# Mutational analysis of a nanobody against an archaeal HTH gntR-type domain-containing protein

The target was an HTH gntR-type domain-containing protein from Archaea.

Target sequence: MTNHTLHDGLDLKKEILKLAEKKGKIVTTSEIATEFKISWNTAEKALLELTIDNKIERLKKAGVNLWILK

Starting nanobody, numbered sequentially along the chain: DVQLVESGGGLVQPGGSLRLSCAASGDTSRILLRGWYRQAPGKQRELVATILVNGIPLYADSVKGRFTISRDNAKNTVYLQMNSLRPEDTAVYYCNAVSLLRSGRIVEYWGQGTLVTVSS

Here is the predicted structure of the unmutated complex.
Amino acid sequence: MTNHTLHDGLDLKKEILKLAEKKGKIVTTSEIATEFKISWNTAEKALLELTIDNKIERLKKAGVNLWILK
Amino acid sequence: DVQLVESGGGLVQPGGSLRLSCAASGDTSRILLRGWYRQAPGKQRELVATILVNGIPLYADSVKGRFTISRDNAKNTVYLQMNSLRPEDTAVYYCNAVSLLRSGRIVEYWGQGTLVTVSS
């Protein structure tokens, strides 16, 4: 899926969850940044918000945050 | 539960190569990632490489460019190709898998370990 709304926070979080489901329920911050053409920091912020919302969980491996769709 | 069995360890000279295998059995349908850790005598276990269910590999800095993780889903097996081996790669290598249970809990499984010795 290449159609998505960049920098619209409501749509971004929904699109992240859709991508994570498609990718086998686990993604990296870099994958999100690349897919949605946003900065790494913007991707990380959205992923942290989803963690606060209890939609995903963070697992750190090899110095990289892995984000697991619940 | 998931059971993991490593194989392929042994003695090899510096500069040599070795390929480790890790076969998984049991309830493998919920595995999110698989990987390799190593533990040298007197040291803490450290991550070497992991591969996500979507195929993306991650490597420790100390092994980048020398080690490659790969998988064969038909055999439920992951591999660690170790090239340009050095004495500091000497360790017991452990296979690891991480699953997401239906409860939402994340559980790790470990193999028995296979010894790799890099020595003249």
């Amino acid at each position: 899926m290449t159609n998505h709304t960049l920098h619209d926070g409501l749509d971004l979080k929904k699109e992240i969850l859709k991508l994570a489901e498609k990718k086998g329920k686990i993604v990296t911050t870099s994958e999100i940044a690349t897919e949605f053409k946003i900065s790494w920091n913007t991707a990380e912020k959205a992923l942290l918000e989803l963690t606060i919302d209890n939609k995903i969980e963070r697992l750190k491996k090899a110095g990289v945050n892995l984000w697991i769709l619940k | 539960d998931v059971q993991l069995v490593e194989s392929g360890g042994g003695l090899v000279q510096p500069g040599g190569s070795l390929r480790l295998s890790c076969a998984a059995s049991g309830d493998t349908s919920r595995i999110l990632l698989r990987g390799w850790y190593r533990q040298a005598p007197g040291k803490q276990r450290e991550l070497v490489a992991t591969i996500l269910v979507n195929g993306i590999p991650l490597y420790a800095d100390s092994v980048k460019g020398r080690f490659t993780i790969s998988r064969d889903n038909a055999k439920n097996t992951v591999y660690l190709q170790m090239n340009s081996l050095r004495p500091e790669d000497t360790a017991v290598y452990y296979c690891n898998a991480v699953s997401l249970l239906r409860s939402g809990r994340i559980v790790e499984y470990w193999g028995q370990g296979t010894l790799v010795t890099v020595s003249s």

No binding was measured for this work, and every structure and outcome described is a computed prediction.

## The hydrophobic surface around target Ile26 and Leu66

The first variant carried L33R in the binder's CDR1, where Leu33 had only grazed target Ile26, Leu59 and Leu66. For this mutant, predicted target binding was diminished relative to the starting design, which remained the running best. No reliable bound structure emerged, but a charged arginine would plausibly be ill suited to such nonpolar neighbours.

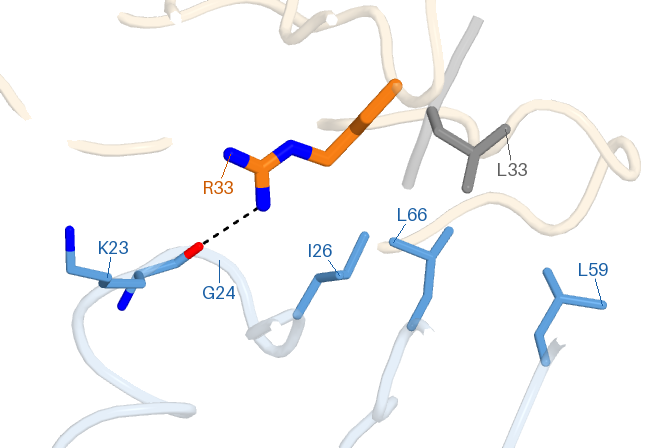
The L33R site is shown near target Ile26, Leu59 and Leu66, with the old side chain in gray, the new one in orange and target residues in blue. Only one of the repeated predictions is pictured each time, with dashes for its possible hydrogen bonds; the text follows the consensus of the predictions, so the two can differ.

In L32V+L58W, the mutations fell on binder Leu32, which had rested against target Ile68, and on Leu58 of CDR2, which had covered target Val64 and Leu66. The variant's predicted affinity for the target decreased. Its placement was uncertain. Valine may have been too short or tryptophan too bulky, since hydrophobic packing depends on shape as well as on the exclusion of water.

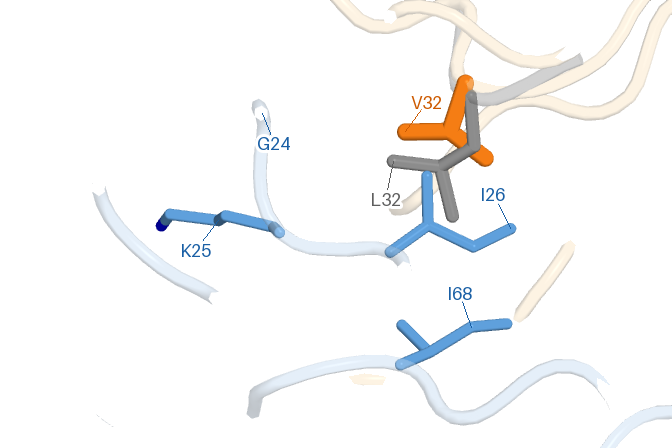
L32V is shown with target Lys25, Ile26 and Ile68, the variant superposed on the earlier design's pose.

L52V+N54Q+I106R spanned CDR2 and CDR3. Binder Leu52 had packed against target Ile26 and Leu66, Asn54 had touched target Lys23 and hydrogen-bonded to Glu31, and Ile106 had lain against target Glu57. The combination was predicted to render the binder less potent at binding the target. Without a dependable structure, the shorter reach of Val52 was only one possible cause.

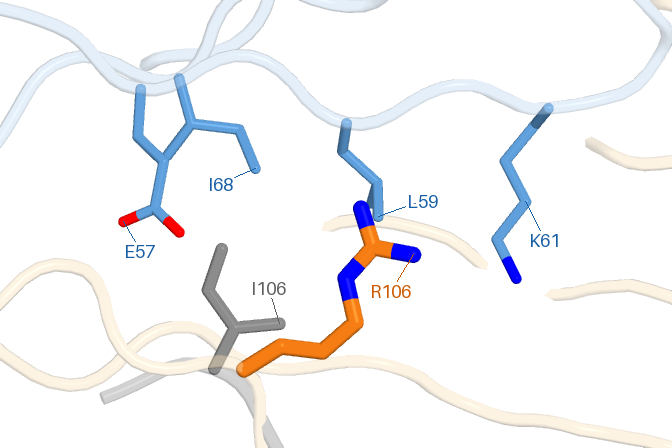
I106R is shown with target Glu57, Leu59 and Ile68, the variant overlaid on the earlier design's pose.

L58G+G104S removed the binder side chain that lay on target Val64 and Leu66 and added one at Gly104, which had brushed target Glu57. In this variant, the binder's modelled hold on the target was weaker. New contacts could not be assigned, although glycine would be expected to leave the hydrophobic patch uncovered and make the backbone more flexible.

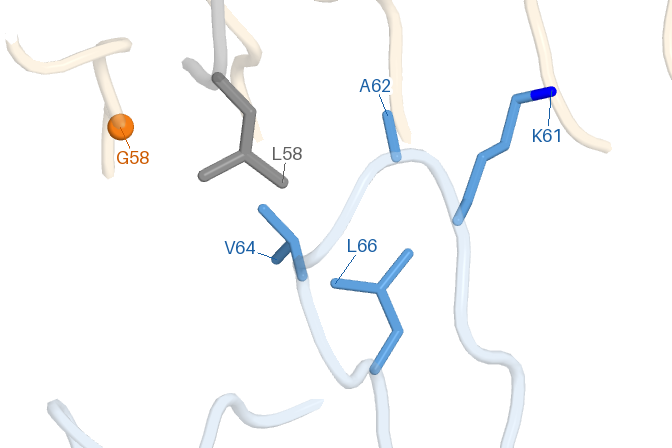
L58G is shown beside target Lys61, Ala62, Val64 and Leu66.

L33M+L58A+Y59E again altered the leucine over target Val64 and Leu66, together with binder Leu33, at the edge of the same surface, and binder Tyr59, which had scarcely reached target Ala62. According to the model, these mutations likely diminished binding. The complex was poorly defined. Alanine offered much less nonpolar surface than leucine, but its effect could not be separated from the others.

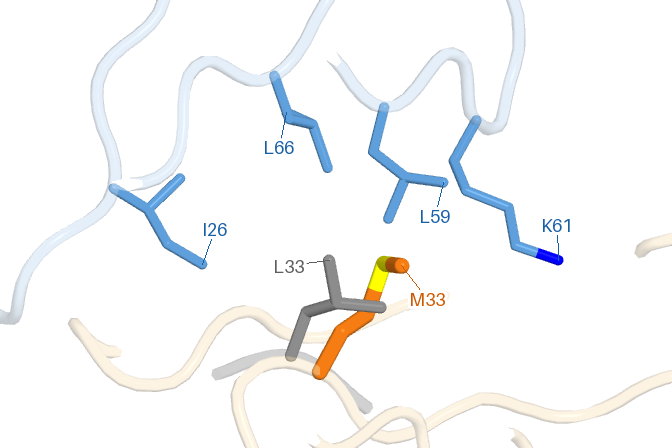
L33M is shown among target Ile26, Leu59, Lys61 and Leu66.

N54W+L58V replaced the binder asparagine beside target Lys23 and Glu31 and shortened the leucine on target Val64 and Leu66. The mutant showed diminished target binding in the prediction. No trustworthy pose was obtained, leaving crowding by the large indole ring and looser packing by valine as candidate explanations.

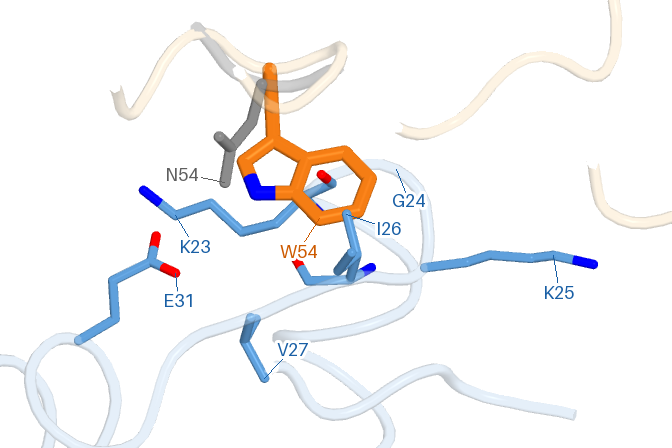
N54W is shown near target Lys23, Ile26 and Glu31, with the variant placed on the earlier design's pose.

L33F+L52V+Y59A changed binder Leu52, seated on target Ile26 and Leu66, along with Leu33 and Tyr59, whose contacts had been marginal. The variant's computed affinity for the target decreased. Its binding mode was unresolved. If shortening residue 52 had cost packing, the added aromatic bulk at binder position 33 apparently did not make up for it.

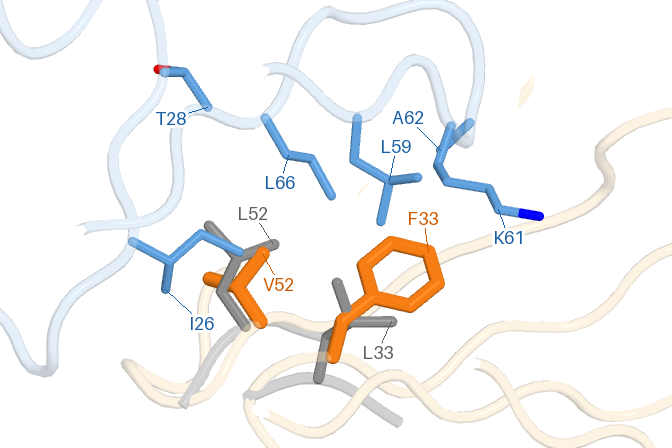
L52V and L33F are shown with target Ile26, Leu59, Lys61 and Leu66.

## CDR3 and the polar rim

R34M+V98Y+G104L involved binder residues with little direct part in the interface. Arg34 had made no persistent contact, while Val98 and Gly104 had skimmed target Leu59 and Glu57, respectively. In the model, the mutations rendered the binder less potent at binding the target. The variant could not be placed with confidence, and the original contacts did not explain the loss, though the larger tyrosine and leucine may have lacked room.

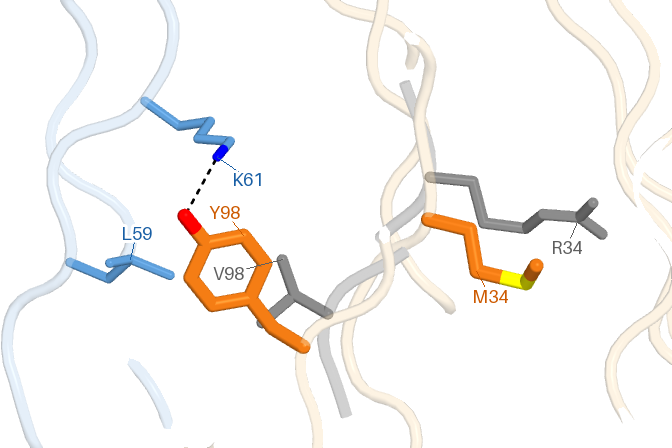
V98Y and R34M are shown with target Leu59 and Lys61.

N54L+L58E put a nonpolar side chain where the binder had hydrogen-bonded to target Glu31, and a carboxylate where it had covered target Val64 and Leu66. The binder's predicted hold on the target was weaker in this variant. No clear structure resulted, but the cost of stripping water from glutamate against a hydrophobic patch was a reasonable suspect.

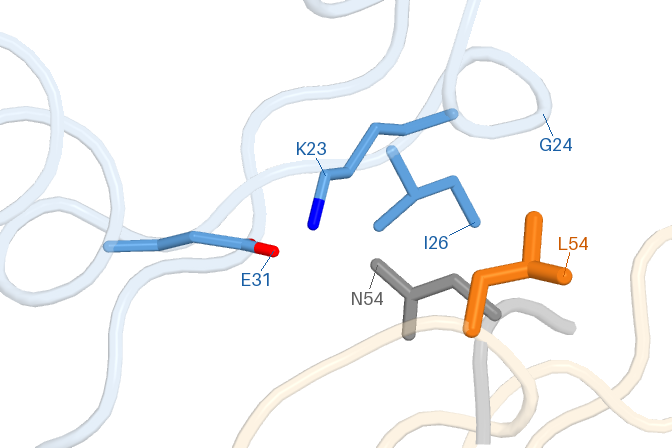
N54L is shown near target Lys23, Gly24, Ile26 and Glu31.

In L32V+N54E+L100Y, binder Leu32 had packed against target Ile68, Asn54 had bonded to target Glu31, and Leu100 had lightly touched target Ile68 and Leu69. The model suggested that this combination likely diminished binding. Its contacts remained uncertain. The new glutamate might have been repelled by target Glu31, and Val32 might have fallen short of target Ile68.

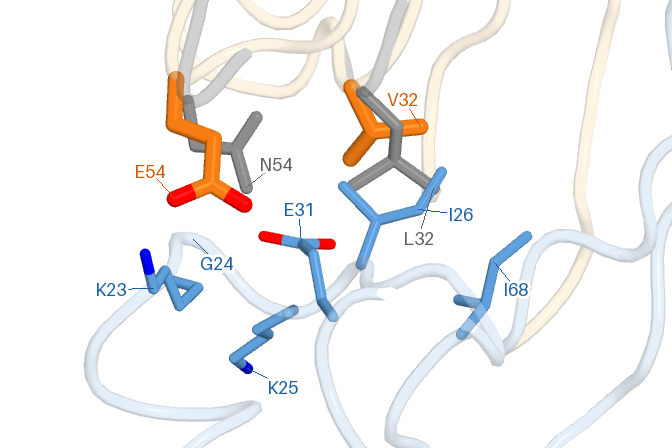
N54E and L32V are shown with target Lys23, Glu31 and Ile68, the variant superposed on the earlier design's pose.

P57A+I106L replaced binder Pro57, a CDR2 residue without lasting target contact, and Ile106, which had lain against target Glu57. For this mutant, predicted target binding was greatly enhanced, and it became the running best. Leu106 kept the contact with target Glu57 and also packed against Ile68, whereas binder Ala57 made no steady contact and Leu58 lost its packing on target Leu66. Leucine branches farther from the backbone than isoleucine, which may have helped it reach the nonpolar Ile68. Removing the proline could also have relaxed CDR2, so neither mutation could be credited alone.

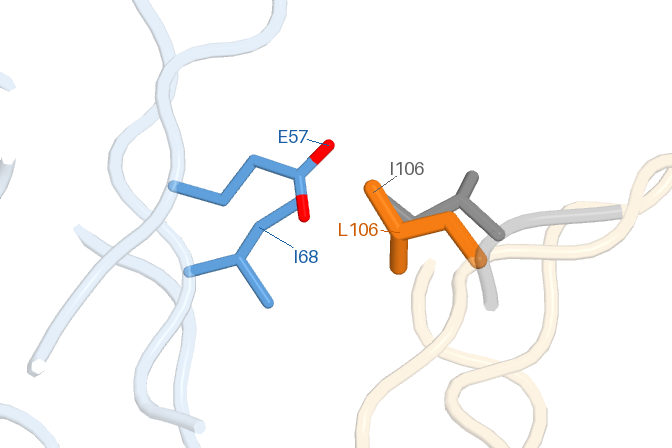
I106L is shown with target Glu57 and Ile68.

R34M+N54G+E108D was made on this new background. There, binder Arg34 had no regular partner on the target, Asn54 hydrogen-bonded to the backbone of target Ile26, and Glu108 only just reached target Lys61. The variant's predicted affinity for the target increased, and all three mutations were carried forward. Gly54 merely brushed target Lys23, and neither Met34 nor Asp108 held a contact. Elsewhere, however, binder Leu32 gained packing on target Ile26 and Leu58 recovered target Leu66. A small, flexible glycine may have let these hydrophobic surfaces settle together, although the mutations were not tested separately.

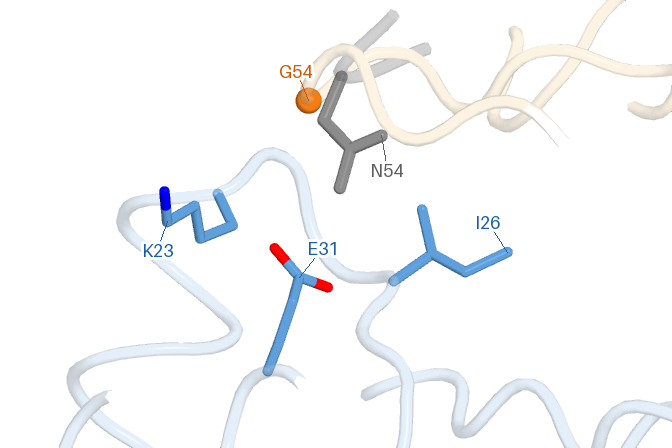
N54G is shown beside target Lys23, Ile26 and Glu31.

## The CDR2 face

L58K+L100V changed binder Leu58, which lay across target Val64 and Leu66, and Leu100, in slight contact with target Ile68 and Leu69. The pair was predicted to render the binder far less potent at binding the target than the running best. No convincing complex formed in the model. Lysine, like glutamate before it, probably brought a charge to a surface unable to compensate for it.

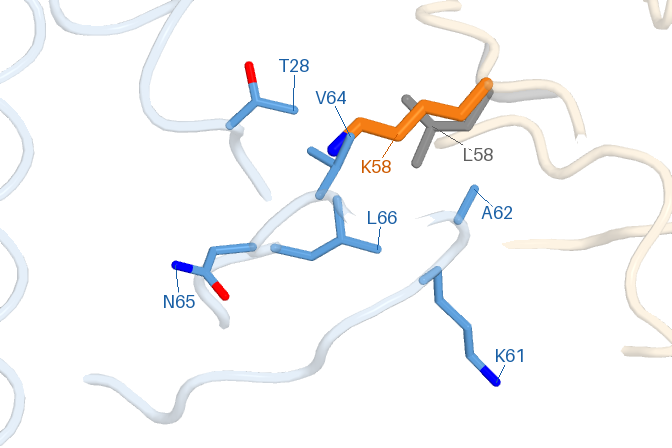
L58K is shown with target Lys61, Val64 and Leu66, the variant overlaid on the earlier design's pose.

L52G+V53W+L100K affected binder Leu52 on target Ile26 and Leu66, Val53 on target Gly24, and the peripheral Leu100. In this variant, the binder's computed hold on the target was much weaker. The pose was indeterminate. Deleting the side chain at position 52 would be expected to open a cavity, though the tryptophan or lysine could also have contributed.

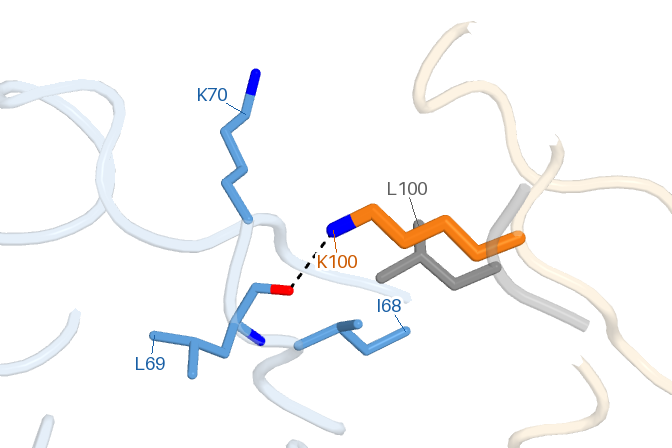
L100K is shown near target Ile68, Leu69 and Lys70.

L52A+L58V shortened the CDR2 leucines that shared target Leu66, with Leu52 also contacting target Ile26 and Leu58 target Val64. From what the model indicated, the mutations likely diminished binding by a wide margin. Ala52 retained target Ile26 and Val58 retained target Val64, but neither packed against Leu66. Binder Leu33 now engaged target Ile26 and Leu66, while Leu32 lost target Ile68. This pattern suggested that nonpolar character alone was insufficient, and that leucine's length was needed to bridge neighbouring target side chains.

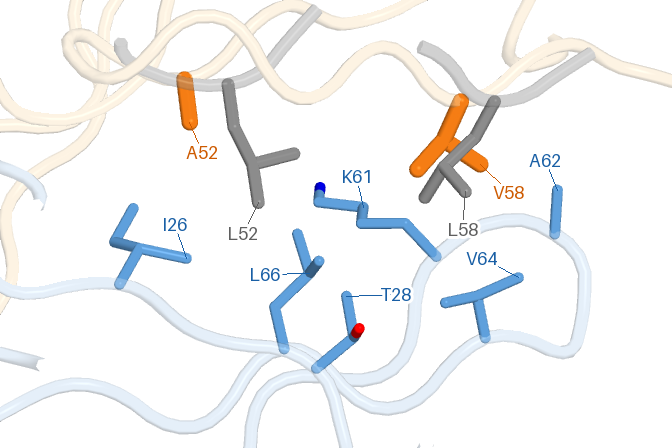
L58V and L52A are shown with target Ile26, Val64 and Leu66.

In T50Y+V53I+L58V, binder Thr50 had grazed target Lys61, Val53 had rested on target Gly24, and Leu58 had spanned target Val64 and Leu66. The mutant's modelled target binding was sharply diminished. Tyr50 hydrogen-bonded to the backbone of target Lys61 and packed against Lys61 and Leu66, Ile53 kept target Gly24, and Val58 held only target Val64. Target Lys61 also gained packing from binder Leu33 and a salt bridge with Asp108, but lost binder Leu47. In addition, binder Leu52 reached target Val27, and Arg30 no longer lay near the like charge of target Lys25. These largely favorable-looking changes did not readily explain the result, although tyrosine and the shorter valine may have disturbed a better original fit.

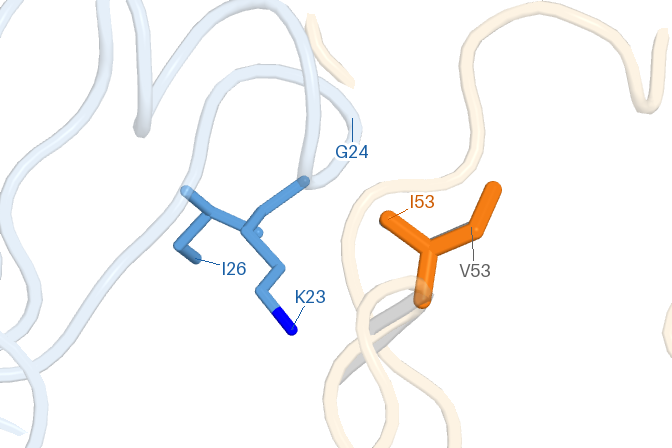
V53I is shown with target Lys23, Gly24 and Ile26.

V53R+S99T+D108E altered the binder valine on target Gly24, as well as Ser99 and Asp108 of CDR3, neither of which had a stable contact. The variant's predicted affinity for the target decreased. Arg53 still packed against target Gly24 and hydrogen-bonded to its backbone, and Glu108 formed a salt bridge with target Lys61. The contacts alone gave no reason for the decline. Exposed polar bonds often yield little net benefit, and arginine may have been unwelcome near target Lys23 and Lys25.

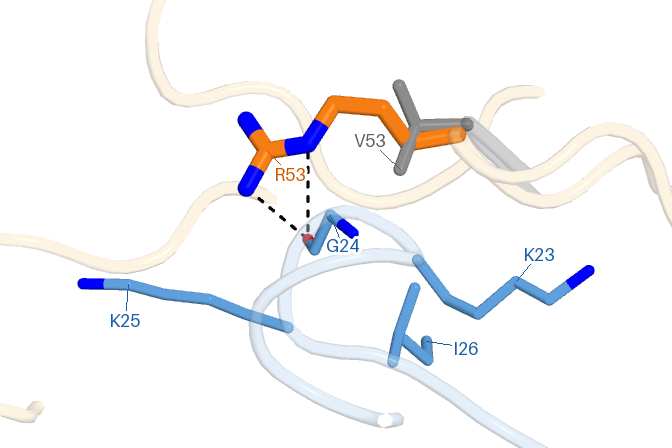
V53R is shown near target Lys23, Gly24, Lys25 and Ile26.

## The target strands bearing Leu59 and Leu66

V98L lengthened a CDR3 residue that had no consistent target contact in the running best. The mutation was predicted to render the binder more potent at binding the target, and it was retained. Leu98 lightly touched target Leu59, and binder Leu32 gained packing against target Lys25. Here the gain belonged to a single mutation, which perhaps filled space at the edge of the hydrophobic surface or helped to position CDR1.

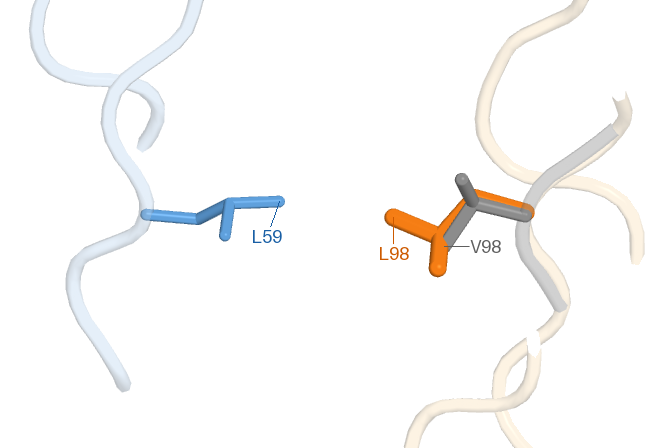
V98L is shown beside target Leu59.

L52W placed an indole ring where the binder's leucine had packed against target Ile26 and Leu66. In this variant, the binder's predicted hold on the target was far weaker, and the running best stood. No reliable pose was found. Tryptophan was probably too large, which, with the earlier losses in variants carrying valine, alanine or glycine here, pointed to a site closely matched to leucine.

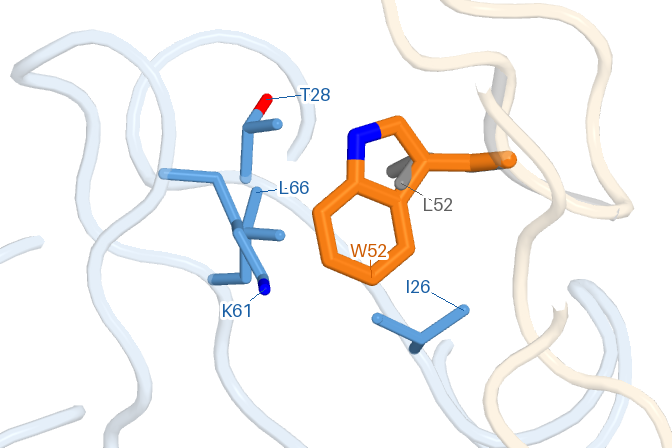
L52W is shown with target Ile26, Thr28, Lys61 and Leu66, the variant superposed on the earlier design's pose.

## The interface as a whole

The best design overall carried R34M+N54G+P57A+V98L+I106L+E108D. It was predicted to bind far better than the starting nanobody, and its interface was modelled with confidence.

Final sequence: DVQLVESGGGLVQPGGSLRLSCAASGDTSRILLMGWYRQAPGKQRELVATILVGGIALYADSVKGRFTISRDNAKNTVYLQMNSLRPEDTAVYYCNALSLLRSGRLVDYWGQGTLVTVSS

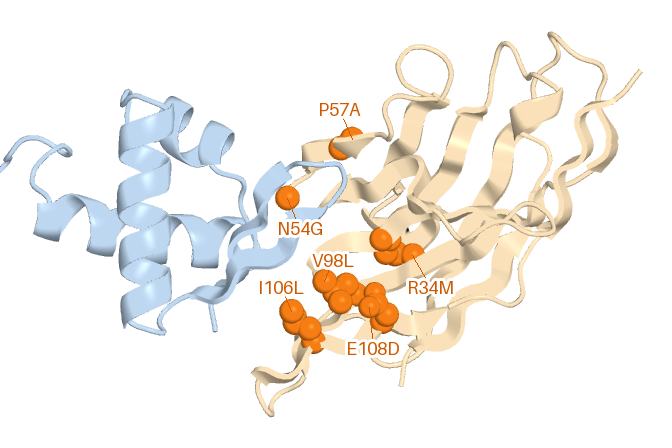
The final complex is shown with the target in pale blue, the binder in pale orange and the side chains that differ from the start as orange spheres.

The predictions favored a binder that covered target Ile26, Val64, Leu66 and Ile68 with medium-sized aliphatic side chains. Binder Leu52 bridged target Ile26 and Leu66, Leu58 bridged target Val64 and Leu66, Leu32 lay across target Lys25, Ile26 and Ile68, and Leu106 joined it on Ile68. Leucine was also preferred to valine at binder position 98, beside target Leu59.

Around this core, framework Tyr37 hydrogen-bonded to target Lys61, and framework Leu47 packed against target Lys61 and Ala62. Binder Val53 and Ile56 rested on target Gly24 and Glu31, respectively, and Gly104 made a backbone hydrogen bond to target Lys70. Binder Arg30 remained near the like charge of target Lys25, a possible liability that was never mutated.

Although most mutations were tested in combination, the predictions argued against shortening or greatly enlarging binder Leu52 and Leu58, shortening Leu32, or placing a charge at position 33 or 58. At binder position 54, glycine was the only replacement found in an improved variant. Added hydrogen bonds and salt bridges at the rim did not ensure stronger predicted binding, and the favored designs were those that kept well-fitted leucines on the target's hydrophobic surface.